Client: The target is a cupin type-2 domain-containing protein from Faecalibacillus intestinalis, possibly just one domain of it: MFETEDEDLKYTLKWLVPNSQKNDMEPIIITLQPGGQYKEDKPHEGEEFGYVLTGSIFLHLGDKKNKVRKGESFYFKPRANHYISNPGKNEAKVVWVSTPPMF

The starting nanobody, numbered sequentially along its chain, is: QVQLVESGGGLVQAGGSLRLSCAASGSISSFFFMGWYRQAPGKQRDFLAVIFSGGVTDYADSVKGRFTISRDNAKNTAYLQMNSLKVEDTAVYYCAAVRLSRGIQTYWGQGTQVTVSS

Computed backbone of the complex, before any changes:
């Protein structure tokens, strides 16, 4: 099982499929501490979706910002810069899948 | 349709242990993940633990080190082993499962009561 942390961005990320093979999907679980965020990714082909297990996050798509709460999901085609953030006071955990693998 | 039935709840003294079971009416290998949540009176339903189809697990900080999620595909059952129980763990415990089929489909059990006495 592979995982990584980023102390500056305040996240921990676990890859749900440990083999880096020629998969079309890359599913992860990411934990954002209060004030944390994932790094901003550049536009790419494909699709992404997520499901919020706990806490709340904001999904940033270009200039748009959408709140996603626990029990809710999100989907997008990543044609603009994008990332997720947790400006709240509690940790957030998100199951997040990208096609193609981009994490 | 998929049904989830929790069992194993009850009354236990602080410091004790309890094992919850969540039996699914269908194959659990079809779920993207299964998880456990709890709801204390007057509180929102809180996430506790998740297990993915590949076996990776994760936990809420409040239960990490005390609770362990697992599953048995042959029995179509997920488990929550709860050790070092505290009065604050008193709640209704819910099993959840998520399947990816024409969207994200979430299934919930009816819950099982866990009461931890001091």

Consultant: However plausible they seem, all the structures and binding effects here are computed predictions, not measurements.

Client: If D to I at position 58 goes into the binder, is the complex more or less stable?

Consultant: Much less stable, by prediction. In CDR2, D58 forms salt bridges with the target's K14 and K93 and rests against its I29. With isoleucine, no reliable binding pose emerges, probably because a hydrocarbon side chain cannot pair with those positive charges. The starting sequence remains our working design.

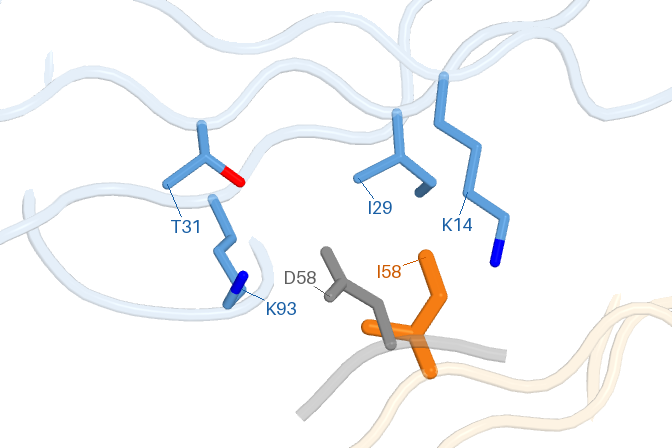
D to I at position 58 near the target's K14, I29, T31 and K93, with the old side chain gray, the new one orange and target residues blue. Here and below, any dashes link polar atoms that lie close in one sampled model; the description keeps to bonds found in a majority of the models.

Client: Can you tell me whether T to Q at position 57 improves or worsens binding?

Consultant: Neither; it looks neutral in the prediction. This CDR2 residue hydrogen-bonds to the target's K14 through its backbone, and glutamine does the same, which may explain why the side chain matters little. We keep T57.

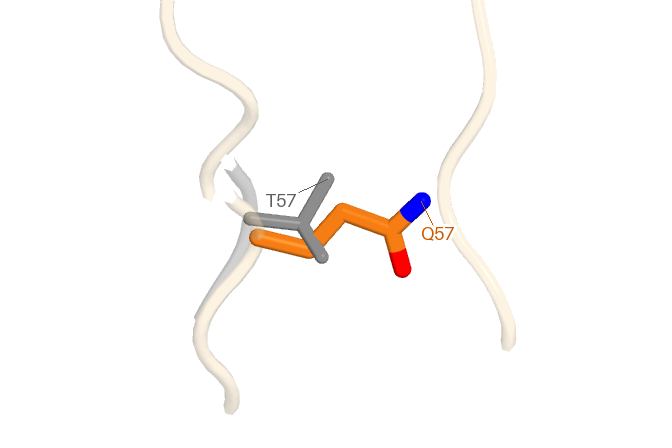
T to Q at position 57, with no target residue near enough to draw.

Client: Weaker or stronger: the binder with D to Q at position 58 and Y to F at position 59?

Consultant: Far weaker, as modelled, with no dependable pose. Glutamine is polar but lacks the charge that D58 offers the target's lysines. Its CDR2 neighbour Y59 only grazes the target's E91 and K93, so I suspect the lost charge, though this variant cannot separate the substitutions. Neither is kept.

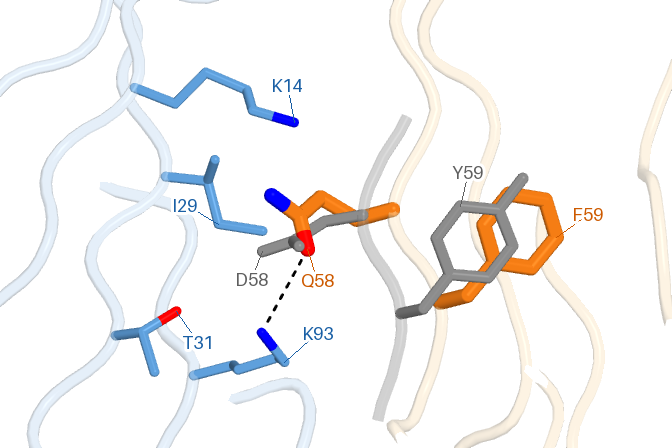
D to Q at position 58 and Y to F at position 59, with the target's K14, I29, T31 and K93.

Client: Take F to L at position 52, L to F at position 100 and R to S at position 102. Does that variant bind less or more avidly than the working design?

Consultant: More avidly, the predictions say. In CDR2, F52 lies against the target's L16, I29 and V95. Leucine gives up L16, keeps the others and adds P27 and I28, perhaps fitting the hydrophobic strand surface more closely. In CDR3, F100 meets the target's F49 as leucine did, now with an aromatic ring, while position 102 has no lasting contact either way.

Elsewhere, the binder's F32 gains contact with the target's F49, its V56 with K14, and its framework Y37 hydrogen-bonds to the backbone of the target's L53. No single substitution can take the credit, and all three enter the working design.

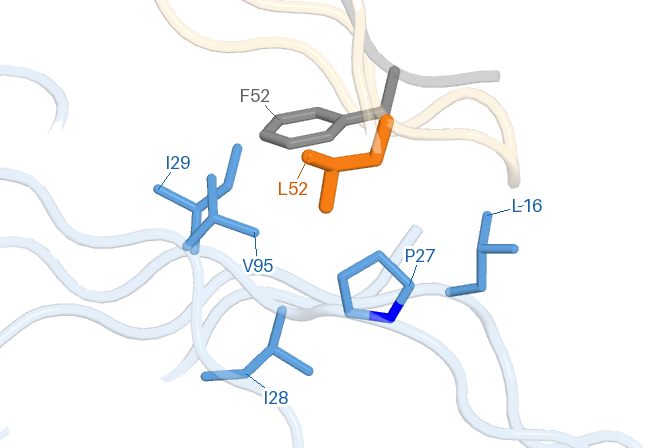
F to L at position 52, with the target's L16, P27, I28, I29 and V95.

Client: Is G to T at position 54, together with T to S at position 57, an upgrade for binding?

Consultant: Yes, it's a predicted upgrade. In CDR2, G54 only brushes the target's L16 and E26, whereas threonine has a side chain to lay against L16. S57 preserves the backbone hydrogen bond to the target's K14. The added packing plausibly helps, although it isn't isolated, and the gain comes despite the binder's K64 now lying near the similarly charged K14. Both substitutions carry forward.

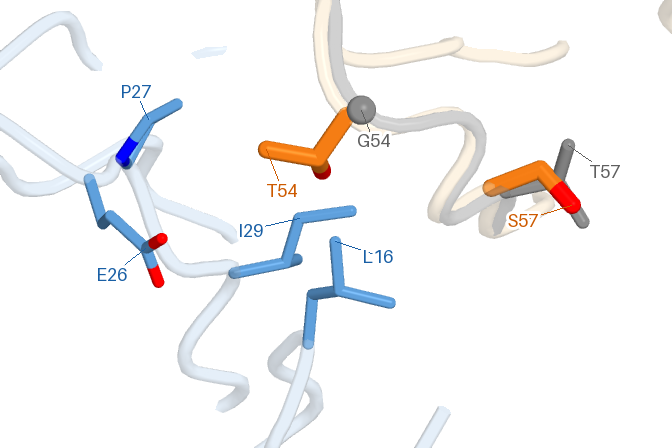
G to T at position 54 and T to S at position 57, with the target's L16, E26, P27 and I29.

Client: Is binding impaired by F to W at position 33, F to V at position 100 and T to W at position 106?

Consultant: Yes, severely impaired in the prediction, which finds no convincing pose. F33 in CDR1 sits against the target's Y51, L53 and V95, where tryptophan may be too large. In CDR3, valine offers the target's F49 less surface than F100 does, and tryptophan adds bulk where T106 scarcely reaches the target's Y51. Any of these could be responsible, and none is kept.

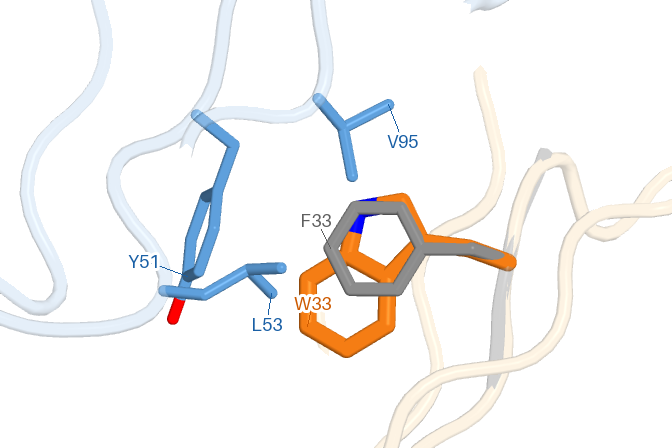
F to W at position 33, overlaid on the earlier design's pose, with the target's Y51, L53 and V95.

Client: With T to N at position 54, V to Y at position 56 and D to E at position 58, is the complex more or less stable?

Consultant: It is predicted to be much less stable, with no trustworthy pose. In the working design's CDR2, T54 touches the target's L16, V56 nestles among its M1, K14, W15 and L16, and D58 pairs with its lysines. Asparagine is more polar, tyrosine much bulkier, and glutamate carries the charge farther out. Each could disturb the fit, so we keep the working design.

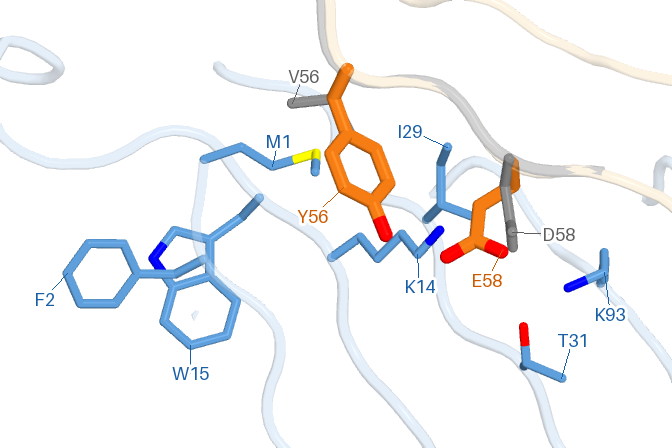
V to Y at position 56 and D to E at position 58, overlaid on the earlier pose, with target residues including M1, K14, W15 and K93.

Client: Does F to I at position 32 improve or worsen binding?

Consultant: It improves predicted binding. In the working design, this CDR1 phenylalanine contacts the target's M25 and F49; isoleucine keeps F49 and trades M25 for P27. The binder's F100 also reaches the target's Y75, and its K64 is no longer near the target's K14. A compact, branched hydrophobe may let the neighbouring loops settle better. I32 joins the working design.

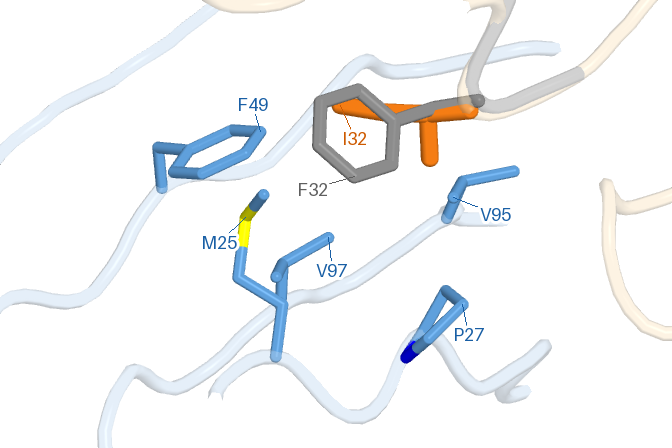
F to I at position 32, with the target's M25, P27, F49, V95 and V97.

Client: Weaker or stronger with V to F at position 56?

Consultant: Much weaker, by prediction. Valine contacts the target's M1, K14, W15 and L16. Phenylalanine keeps M1 and K14 and reaches I29, but loses W15 and L16. The binder's S57 also loses its backbone hydrogen bond to K14, and D58 its packing against I29. The ring seems to push this stretch of CDR2 out of place, so valine stays.

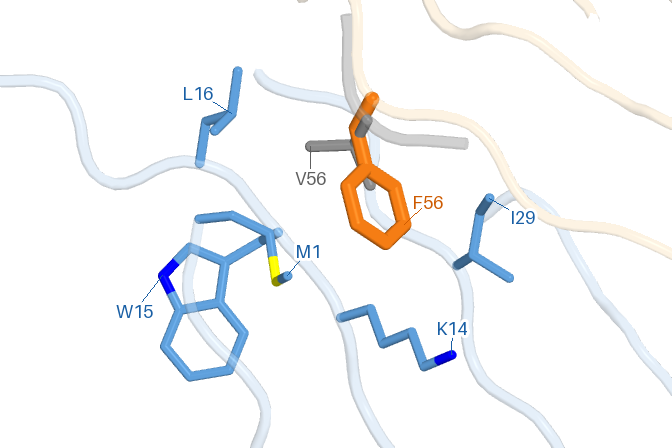
V to F at position 56, with the target's M1, K14, W15, L16 and I29.

Client: Would D to I at position 58, V to H at position 98 and F to E at position 100 make it bind less or more avidly?

Consultant: Far less avidly, we'd expect, and no credible pose appears. Isoleucine again removes the charge facing the target's lysines, which was very costly alone in the starting design. In CDR3, V98 lies against the target's Y51 and F100 against its F49 and Y75. Polar histidine and charged glutamate may suit those aromatic partners poorly, but their share is unknown. We carry none forward.

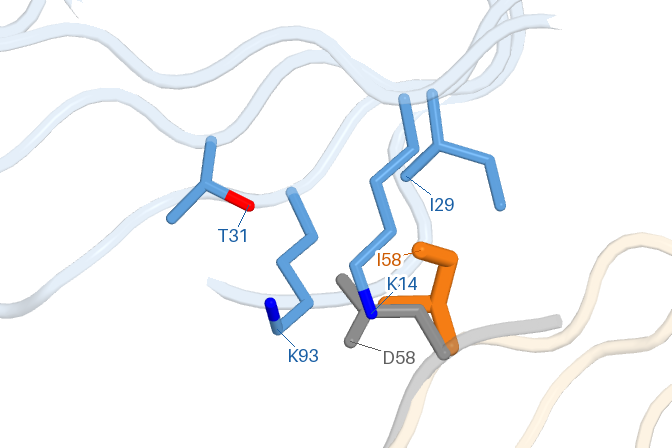
D to I at position 58, overlaid on the earlier pose, with the target's K14, I29, T31 and K93.

Client: Is it an upgrade to combine L to Y at position 52, S to Q at position 53 and I to T at position 104?

Consultant: No, it's a steep predicted downgrade, without a reliable pose. Tyrosine brings a ring and a hydroxyl to where L52 fits against the target's P27, I28, I29 and V95. Glutamine lengthens the binder's S53, which hardly meets P27. In CDR3, threonine reduces the hydrophobic surface that I104 presents to the target's F49 and S73. The blame cannot be divided, and the working design stands.

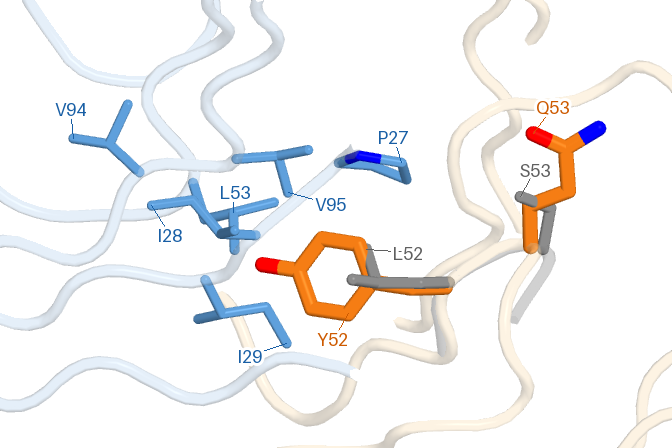
L to Y at position 52 and S to Q at position 53, overlaid on the earlier pose, with target residues including P27, I28, I29 and V95.

Client: Is binding impaired by L to R at position 52 alone?

Consultant: Yes, heavily impaired in the model, with no well-defined pose. Leucine's partners on the target are all nonpolar. Arginine would put a long, charged side chain among them, near the target's positive K14, and burying an unpaired charge is probably too costly. L52 stays.

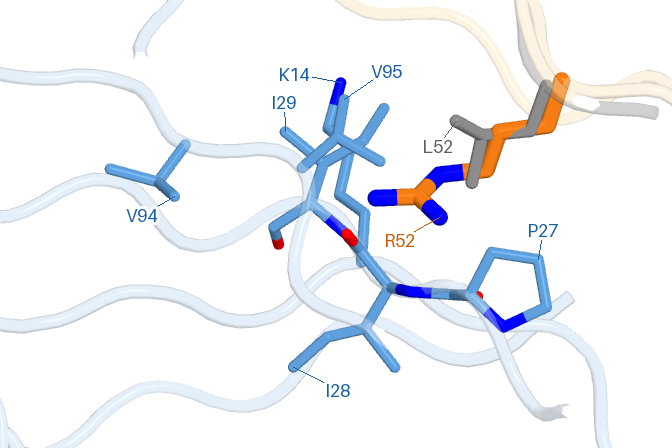
L to R at position 52, overlaid on the earlier pose, with the target's K14, P27, I28, I29, V94 and V95.

Client: If I to Y at position 32 goes in, is the complex more or less stable?

Consultant: Less stable, as computed. Tyrosine retains isoleucine's contacts with the target's P27 and F49 and adds M25 and V97, so the contacts alone don't explain the loss. Since phenylalanine also trails isoleucine, this spot appears to prefer a branched aliphatic side chain to a ring. We retain I32.

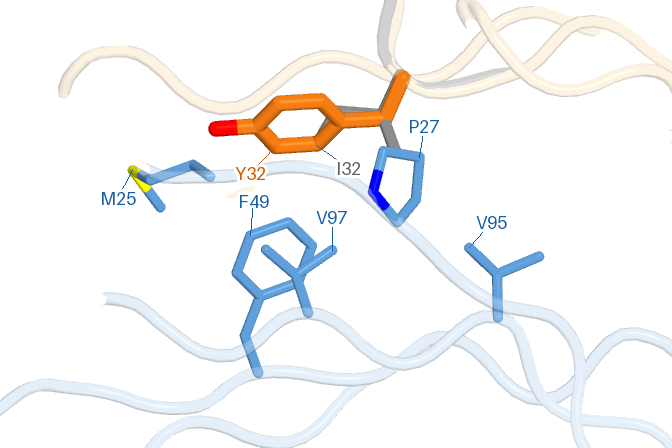
I to Y at position 32, with the target's M25, P27, F49, V95 and V97.

Client: Do T to G at position 54, D to E at position 58 and F to L at position 100 together improve or worsen binding?

Consultant: They greatly worsen predicted binding. Glycine all but loses threonine's contact with the target's L16. Glutamate keeps the salt bridges to K14 and K93, though it no longer packs against K14. L100 holds the target's F49 but exchanges Y75 for M25, and the binder's I32 loses F49. Retaining the salt bridges is apparently not enough, but glutamate's own effect is unresolved. None is kept.

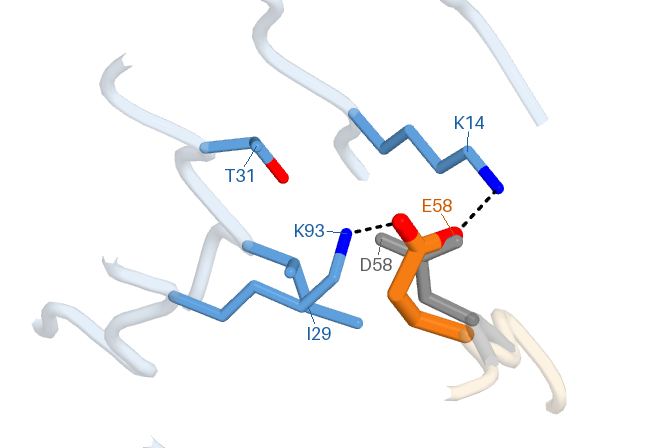
D to E at position 58, with the target's K14, I29, T31 and K93.

Client: Weaker or stronger with V to P at position 50?

Consultant: Far weaker in the prediction, which yields no secure pose. V50, at the start of CDR2, rests against the target's L53. Proline is also nonpolar, but it restricts the backbone and lacks an amide hydrogen, so it may distort the strand supporting the loop. Valine remains.

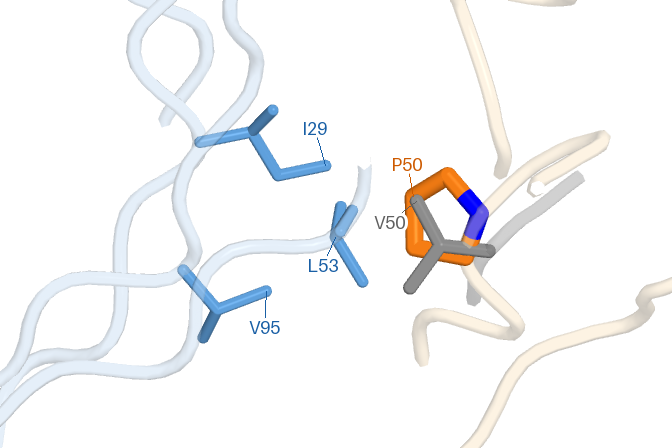
V to P at position 50, overlaid on the earlier pose, with the target's I29, L53 and V95.

Client: With only D to Q at position 58, does the variant bind less or more avidly than the working design?

Consultant: Much less avidly, by prediction, and again no pose is dependable. Glutamine can form hydrogen bonds but cannot replace aspartate's salt bridges with the target's K14 and K93. Alongside the isoleucine result, this suggests the negative charge itself matters. D58 stays.

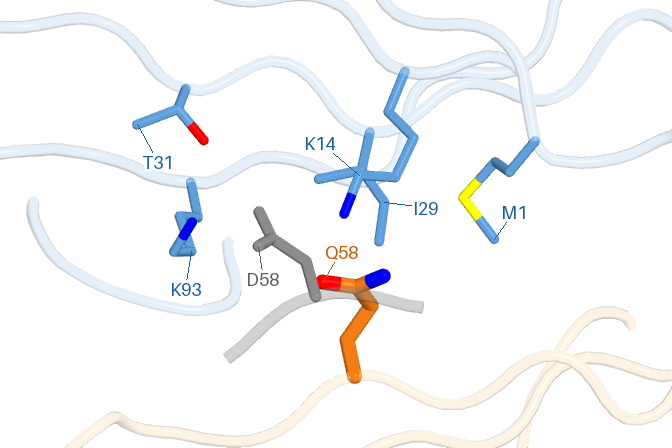
D to Q at position 58, with the target's M1, K14, I29, T31 and K93.

Client: Is L to W at position 52 with T to S at position 54 an upgrade?

Consultant: No, it's a large predicted downgrade, with no convincing pose. Tryptophan may crowd the space leucine fills beside the target's P27, I28, I29 and V95, while serine lacks a methyl group that may help T54 pack against L16. Their effects can't be separated, and neither is kept.

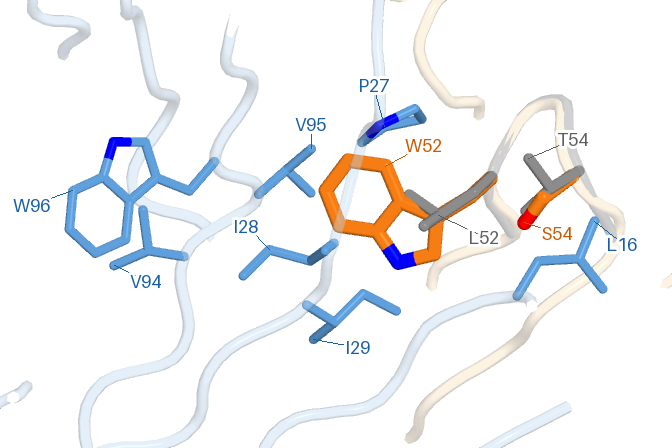
L to W at position 52 and T to S at position 54, overlaid on the earlier pose, with target residues including L16, P27, I29 and V95.

Client: Which design comes out best overall?

Consultant: The working design, which differs from the start by I32, L52, T54, S57, F100 and S102. It has a confidently modelled interface and is predicted to bind far better than the start. Its sequence is: QVQLVESGGGLVQAGGSLRLSCAASGSISSFIFMGWYRQAPGKQRDFLAVILSTGVSDYADSVKGRFTISRDNAKNTAYLQMNSLKVEDTAVYYCAAVRFSSGIQTYWGQGTQVTVSS

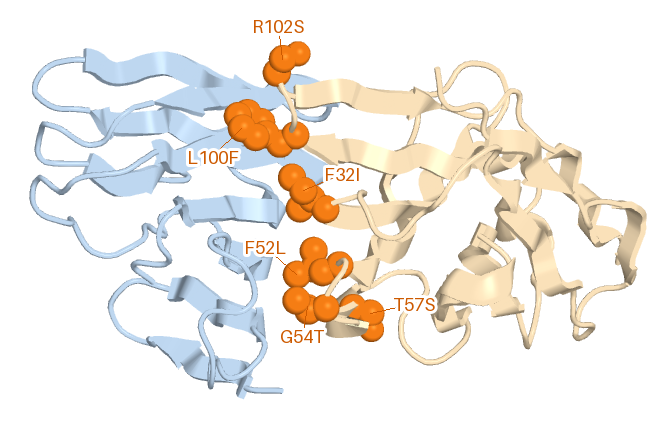
The final complex, with the target pale blue, the binder pale orange and side chains that differ from the start as orange spheres.

Client: So what does this target want from a binder?

Consultant: The predictions favor well-fitted hydrophobic side chains on its strands, with a negative charge facing its K14 and K93. The binder's D58 supplies that charge. Compact aliphatic residues suit position 32, against the target's P27 and F49, and position 56, beside W15 and L16. L52 over I29 and V95, T54 against L16 and F100 against F49 and Y75 are also favored, though each arrived with other substitutions.

The binder's F33, F47, V50, V98 and I104 complete the packing, mainly around the target's F49, Y51 and L53. Framework Y37 bonds to the backbone of that L53, and Q44, R45 and D46 engage the target's K70, but none of those four is varied here. Position 57 binds through its backbone and looks tolerant.

The predictions argue against an uncharged residue at 58, aromatic rings at 32 or 56, arginine and probably large rings at 52, and proline at 50. Here, a close fit appears to count for more than extra bulk.